# Editing a nanobody against a YdhG-like protein

The target is a YdhG-like domain-containing protein from Actinomycetes.

Target sequence: MATVDEFLDSLSPREHRAKLEEILNWVARTWPEMELVVKWNQPMFLHHGTFIIGFSAFPKNIAVAPEPALIDRMRGDIEASGYTTTQRLFRIGWTDPIDYSLLTRIIETQISEKATVTTLWRP

Starting nanobody, numbered sequentially along the chain: EVQLVESGGGLVQPGRSLTLSCAASGFTVSTYDTGWYRQAPGKQRELVAAIYGSSTEYADSVKGRFTISRDNAKNSIYLQMNSLRPEDTALYYCARLTISGNRARFVWGQGTQVTVSS

Predicted starting complex, target first:
């Protein structure tokens, strides 16, 4: 099982490690009731046992995964921040500014919509 | 043993100010992510302000009214709360955050109550 430290230590160059570490720290500070876990070699945040948001790293970008239903609803807003989307994730380039306002809206929408969900995924 | 001890809470009228203090022992505040969090009745605990390295961070609801600071000689962090409002009523906690191993880990103080009421 991978740890957060192993995940971060796998990142090169050091600037990529620092950028992703700051995002993880920011999420943990901002929502102290969420649980950080590492599954499938990626850090993810849970709220009362349900998945809220996950992060992974690729050579050209950070991938952010807030579930396909949220991507569908917020695609316009995500793309207006300058990020490309797929059905399941959106991409923050390593040199792109991080839109913390967008991330806040995404996480709070997930928490609100999943307030009574206790299974990992939406039913 | 890592400990955080809050003080300075109380009952105040809207528009007034309070300063909260947090004395830390068992670690050096300047090298960790520390901050103030609050929990109002019926709500989840939320970040109020954090200080880490040379950076500070504030919840939107307190920006411009609250200021976090650190005194390394006293190994303490502070929260200056100005222009207090009834919605600031909560139990305020000092905390240290680390992310290591397989989780985010908080060390919490016991909290100090702030009540803003006329």

All structures and binding outcomes here are predictions from modeled complexes, not measurements.

## Y52K/F106M

Is Y52K/F106M predicted to strengthen or weaken binding? It is predicted to weaken it greatly relative to the baseline, the best design so far, which here is the starting nanobody.

In the baseline, binder Y52 in CDR2 lies against target R29 and hydrogen bonds to it, while binder F106 in CDR3 rests on target P32. The mutant cannot be placed reliably on the target. Lysine may repel the arginine, and methionine lacks a flat ring to lay against the proline, so either edit could be responsible.

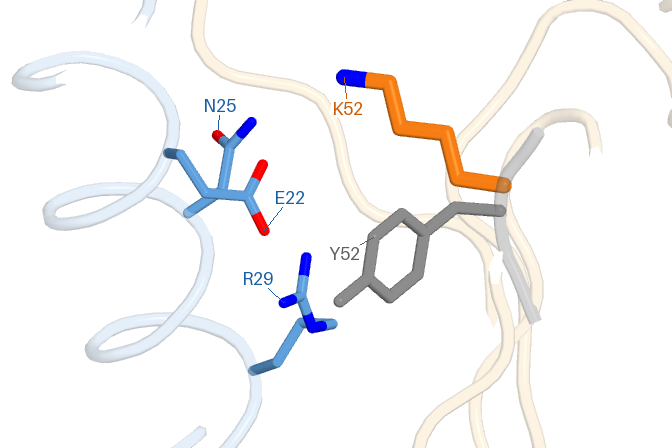
Y52K is shown near target E22, N25 and R29, with the old side chain gray, the new one orange and target residues blue. In every panel, a dashed line is a polar contact in that particular model; some don't hold up in repeat predictions, and the text doesn't count them.

## Y52D/N102F

How is Y52D/N102F expected to compare with the baseline? Binding is likely to be severely impaired.

Binder N102 in CDR3 only brushes target residues A2 to V4 and L36 to V38. The mutant has no dependable modeled complex. Aspartate at binder position 52 complements the charge of target R29 but may be too short to replace the tyrosine ring, and the bulky phenylalanine may also fit poorly.

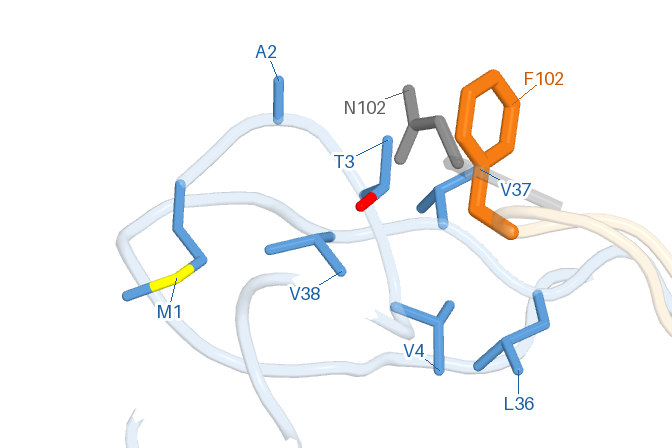
N102F is shown with target M1 to V4 and L36 to V38.

## Y52E/E57D

Would Y52E/E57D leave binding unaffected? No, predicted binding drops.

Both edits lie in CDR2. Binder D57 keeps the salt bridge that E57 makes with target R29 and also packs against it. Binder E52, however, loses the tyrosine's hold on R29 and merely grazes target N25. Elsewhere, binder Y37 gains packing on R29 while binder D33 loses it. The missing tyrosine is a plausible cause, although the pair does not isolate it.

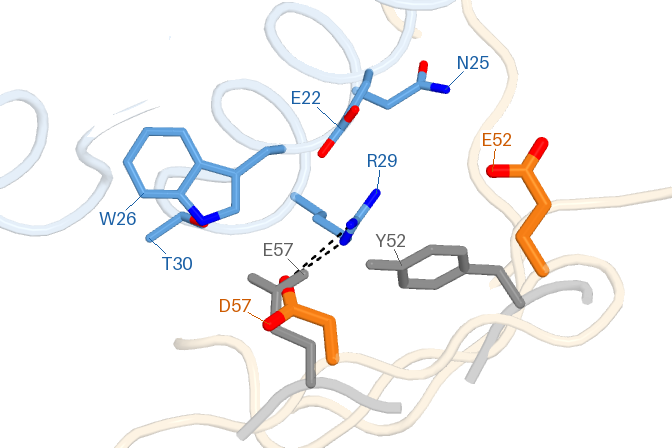
Y52E/E57D is shown with target E22, N25, W26, R29 and T30.

## D33L/G101E

Does D33L/G101E strengthen or weaken predicted binding? It weakens it sharply.

Binder D33 in CDR1 packs against target R29 and forms a salt bridge that leucine cannot make. Binder G101 in CDR3 uses its backbone to hydrogen bond with the backbone of target V4 and with target D5, a close approach that a side chain might obstruct. No convincing bound arrangement emerges for the mutant, so both explanations remain inferences.

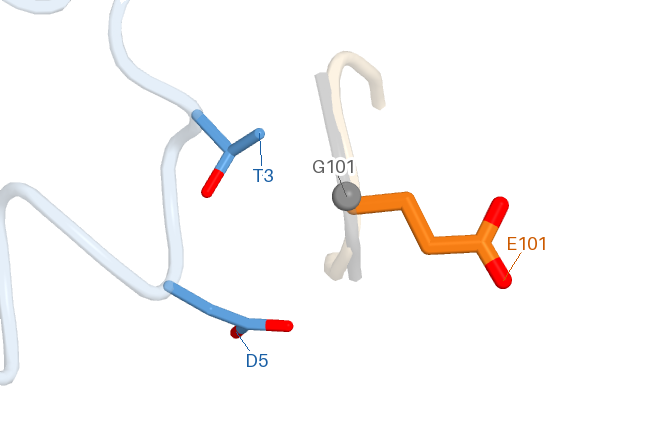
G101E is shown beside target T3 and D5.

## E57D/N102S

What is the expected outcome of E57D/N102S? Binding is likely impaired relative to the baseline.

The edited residues behave much as before: binder D57 retains the salt bridge to target R29, and binder S102 skims the same target residues as the asparagine. Elsewhere, binder Y37 gains a hydrogen bond to the R29 backbone, while binder A104 no longer rests on target L36. That lost hydrophobic contact may matter, but the contacts offer no clear explanation.

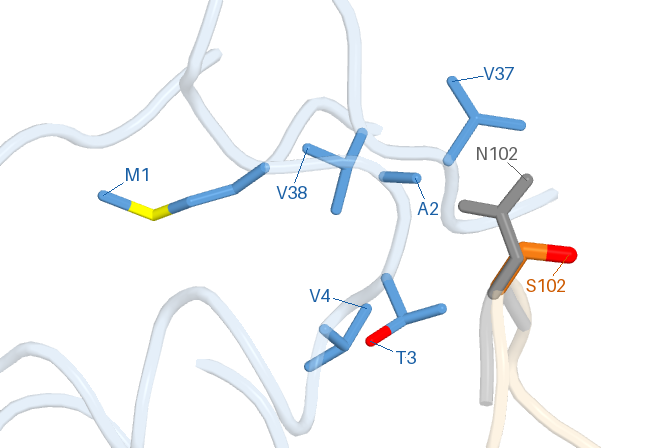
N102S is shown with target M1 to V4, V37 and V38.

## E57D/N102H

Is it true that E57D/N102H makes no difference to binding? No, binding is predicted to fall.

Binder D57 again pairs with target R29. Binder H102 now packs against target T3, and binder S100 gains a hydrogen bond to target D5. Against these gains, binder framework residue Q44 loses its hydrogen bond to target H47. New contacts at one end of an interface may come at a cost at the other, though neither edit can be singled out.

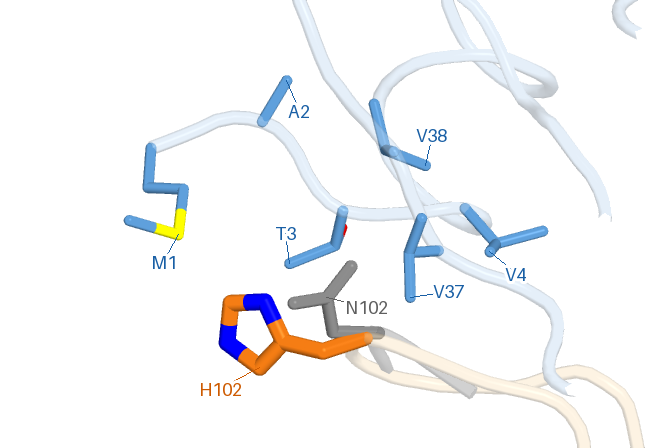
N102H is shown among target M1 to V4, V37 and V38.

## A50W/R103I

Is A50W/R103I predicted to tighten or loosen binding? It is predicted to loosen it greatly.

Binder A50 in CDR2 is just within reach of target R29, and binder R103 in CDR3 forms a salt bridge with target E35. The mutant's position on the target is uncertain. Tryptophan could crowd the binder residues gathered around R29, while isoleucine has no charge to offer E35.

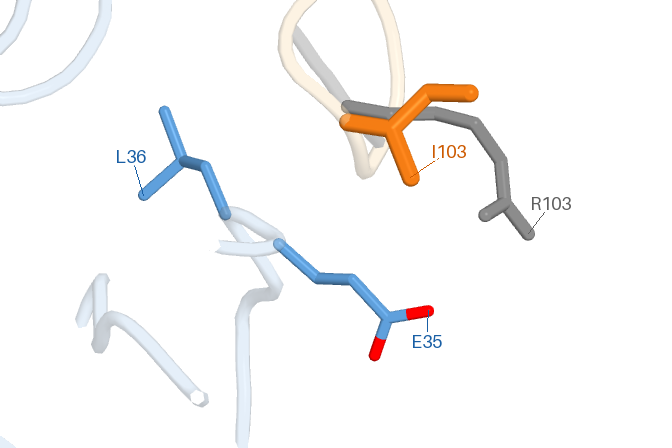
R103I is shown with target E35 and L36.

## I99Y/N102L

How is I99Y/N102L expected to fare against the baseline? Its predicted binding is far weaker.

Binder I99 in CDR3 nestles among target V4, L24, N25 and L36, a largely hydrophobic patch. Tyrosine is longer and carries a polar hydroxyl, so it may not fit there. The mutant yields no trustworthy complex, and leucine at the lightly engaged binder position 102 may share the blame.

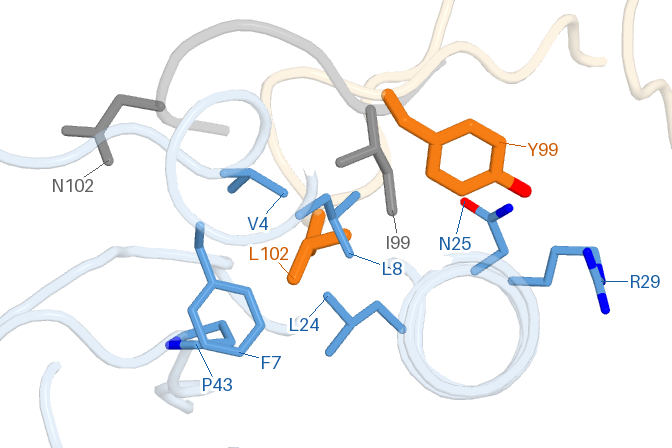
I99Y/N102L is laid onto the baseline's pose, with target residues including V4, L8, L24 and N25.

## S100Q/A104W

Would binding stay the same with S100Q/A104W? No, it is predicted to drop steeply.

Both edits enlarge small CDR3 residues. In the baseline, binder S100 makes only glancing contact with target D5, and binder A104 sits against target L36. The added bulk may keep the loop from settling onto this surface, but without a reliable placement for the mutant the cause stays open.

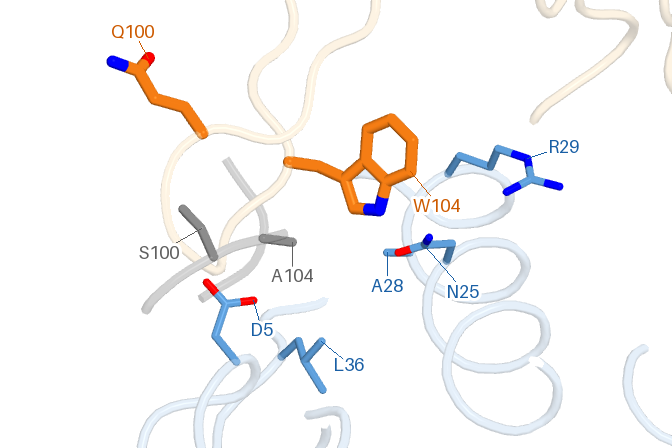
S100Q/A104W is shown with target D5, N25, A28, R29 and L36.

## N102I

Is N102I alone predicted to strengthen or weaken binding? It is predicted to weaken it.

Where asparagine hardly engages the target, binder I102 packs against target V4, L8, E21, L24 and L36, and the nanobody shifts. Binder Y37 gains a hydrogen bond to the backbone of target R29, and binder Q44 gains packing on target W31 and H47. However, binder D33 loses both its salt bridge and its packing with R29, and binder L47 also lets go of that arginine. The new hydrophobic contacts apparently do not repay the disturbance around R29.

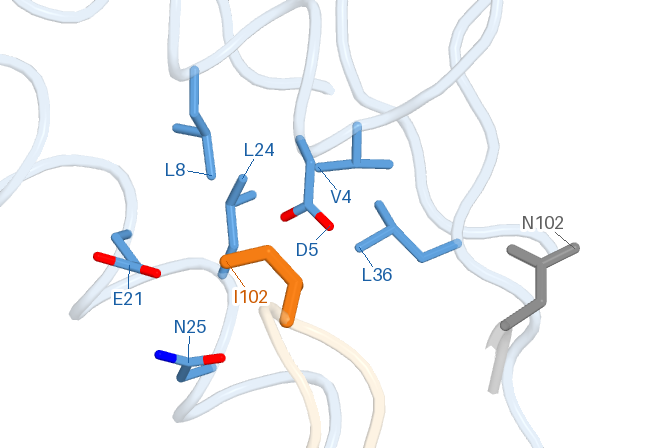
N102I is shown with the old binder laid onto the new pose, near target V4, L8, E21, L24 and L36.

## D33E/T98R

What is expected of D33E/T98R relative to the baseline? Predicted binding improves, and both edits carry forward into a new baseline.

Binder E33 keeps the packing and salt bridge that aspartate makes with target R29. Binder position 98 in CDR3 has no consistent target contact as either threonine or arginine, and binder Y52 loses its hydrogen bond to R29. The contacts therefore do not explain the gain. Glutamate's longer reach or an indirect effect of R98 on the loop might contribute.

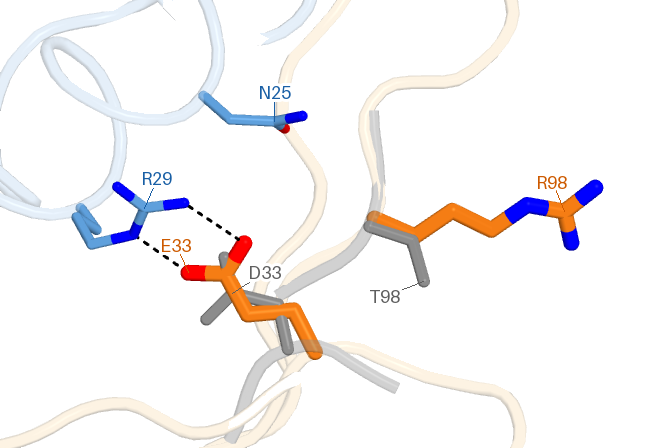
D33E/T98R is shown with target N25 and R29.

## I99Y

Would I99Y on its own leave the new baseline's binding unaffected? No, predicted binding falls dramatically.

The mutant again lacks a credible bound position, and this time the tyrosine is the only edit. The patch formed by target V4, L24, N25 and L36 seems to suit the compact, branched isoleucine much better than a large ring with a polar tip.

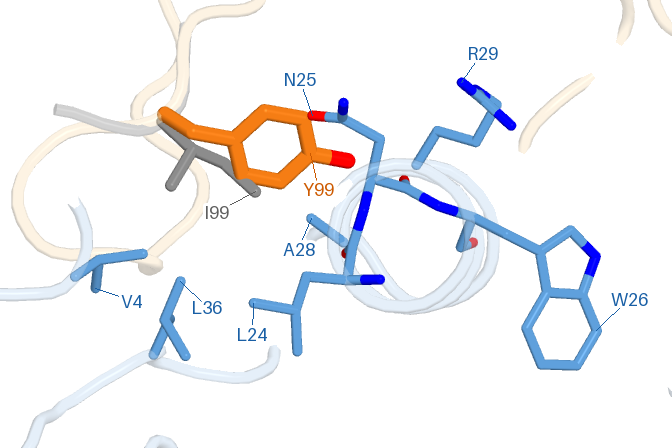
I99Y is laid onto the baseline's pose, with target residues including V4, L24, N25 and L36.

## E33D/S54D

Does E33D/S54D strengthen or weaken binding? Neither; predicted binding stays about the same, and the baseline keeps E33 and S54.

Back as aspartate, binder residue 33 still packs against target R29 and forms the salt bridge. Binder position 54 in CDR2 makes no lasting target contact before or after. This suggests that either acid can serve at position 33, unless the two edits offset each other.

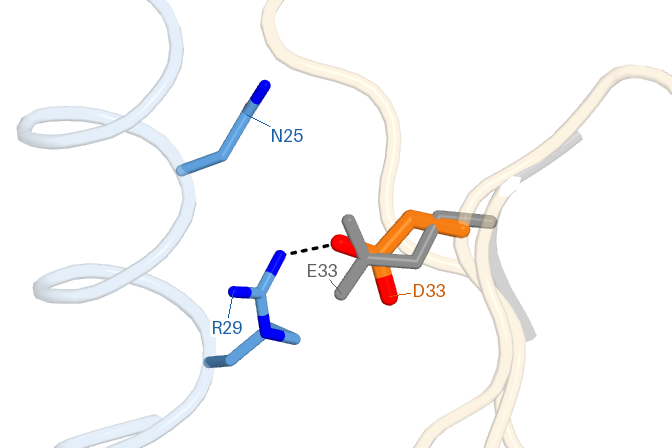
Binder edit E33D is shown with target N25 and R29.

## G101T/A104V

How is G101T/A104V expected to compare with the baseline? Binding is likely to be much poorer.

Both edits put a branched side chain where CDR3 runs close to the target. Threonine may disturb the backbone hydrogen bonds from binder G101 to target V4 and D5, and valine may be too large where binder A104 meets target L36. The mutant cannot be positioned with confidence, and the two effects cannot be separated.

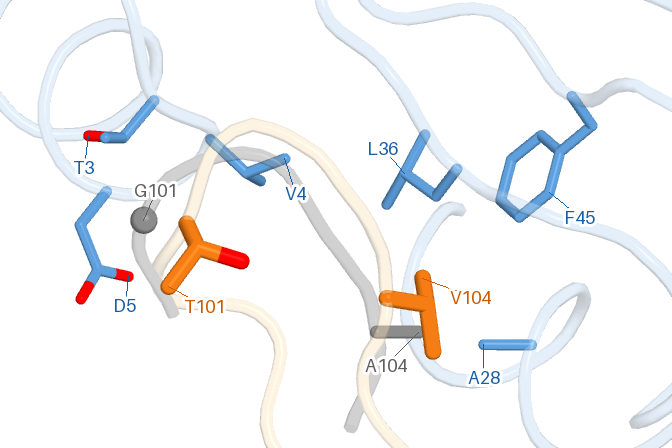
G101T/A104V is shown with target residues including V4, D5, A28 and L36.

## E57D

Is it true that E57D alone leaves binding unchanged? No, predicted binding rises, and the edit joins D33E/T98R in the baseline.

The shorter binder D57 preserves the salt bridge with target R29 and adds packing against it, which suggests a snugger fit. The earlier mutants containing E57D all do worse than their baseline, but each carries a second edit and lacks D33E/T98R. Either difference could account for the contrast, so a losing pair need not condemn both of its edits.

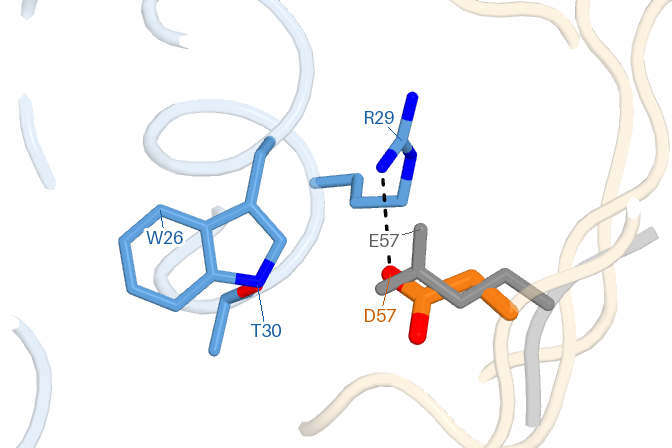
E57D is shown with target W26, R29 and T30.

## D57Q/F106W

Is D57Q/F106W predicted to strengthen or weaken binding? It is predicted to strengthen it, and both edits are kept.

Binder Q57 gives up the salt bridge but stays packed against target R29 and hydrogen bonds to both target R29 and T30. Binder W106 covers target P32, as phenylalanine does, and its larger ring system also reaches R29. Elsewhere, binder Y37 gains a hydrogen bond to the R29 backbone, while binder L47 loses its packing on that residue. Binder E33 now rests on target N25 but also comes near the like charge of target E22. The added hydrogen bonds and packing plausibly outweigh the costs, though neither edit can take sole credit.

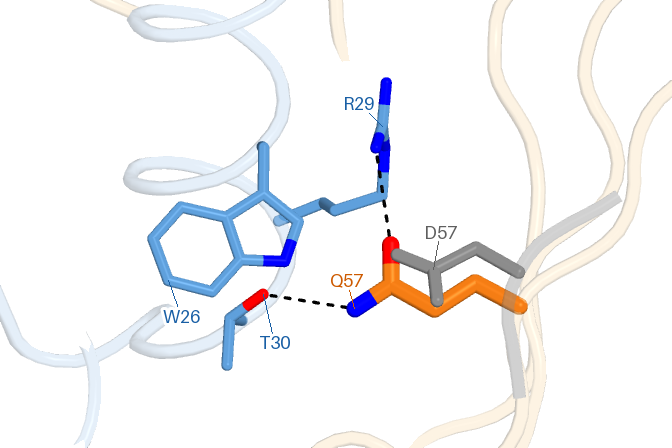
D57Q is shown beside target W26, R29 and T30.

## D33E/E57Q/T98R/F106W

The best design overall carries D33E/E57Q/T98R/F106W. It is predicted to bind far better than the starting nanobody, and its interface is modeled with confidence.

Final sequence: EVQLVESGGGLVQPGRSLTLSCAASGFTVSTYETGWYRQAPGKQRELVAAIYGSSTQYADSVKGRFTISRDNAKNSIYLQMNSLRPEDTALYYCARLRISGNRARWVWGQGTQVTVSS

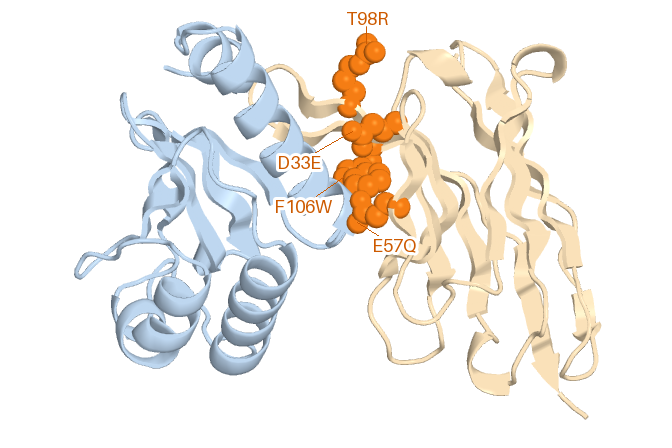
The whole final complex is shown with the target pale blue, the binder pale orange and the side chains that differ from the start as orange spheres.

## What this target wants from a binder

The predictions favor a binder that surrounds target R29. On the binder, that means an acid at position 33 for the salt bridge, Y52 for packing and hydrogen bonding, and L97 for nonpolar contact. Binder position 57 suits a polar side chain that also packs, and it need not be charged: glutamine, alongside W106, serves in the best design.

Beside that center, the models favor aromatic binder residues Y37, W106 and W108 around target P32, with binder Q44 reaching target E33 and H47. In CDR3, they favor compact, hydrophobic I99 against target V4, L24 and L36, and G101 for backbone hydrogen bonds to target V4 and D5.

The predictions argue most directly against tyrosine at binder position 99 and isoleucine at 102, where no replacement tried appears in an improved mutant. On the weaker evidence of paired edits, they also discourage a charge at binder position 52, loss of the acid at 33, and added bulk at 50, 100, 101 or 104.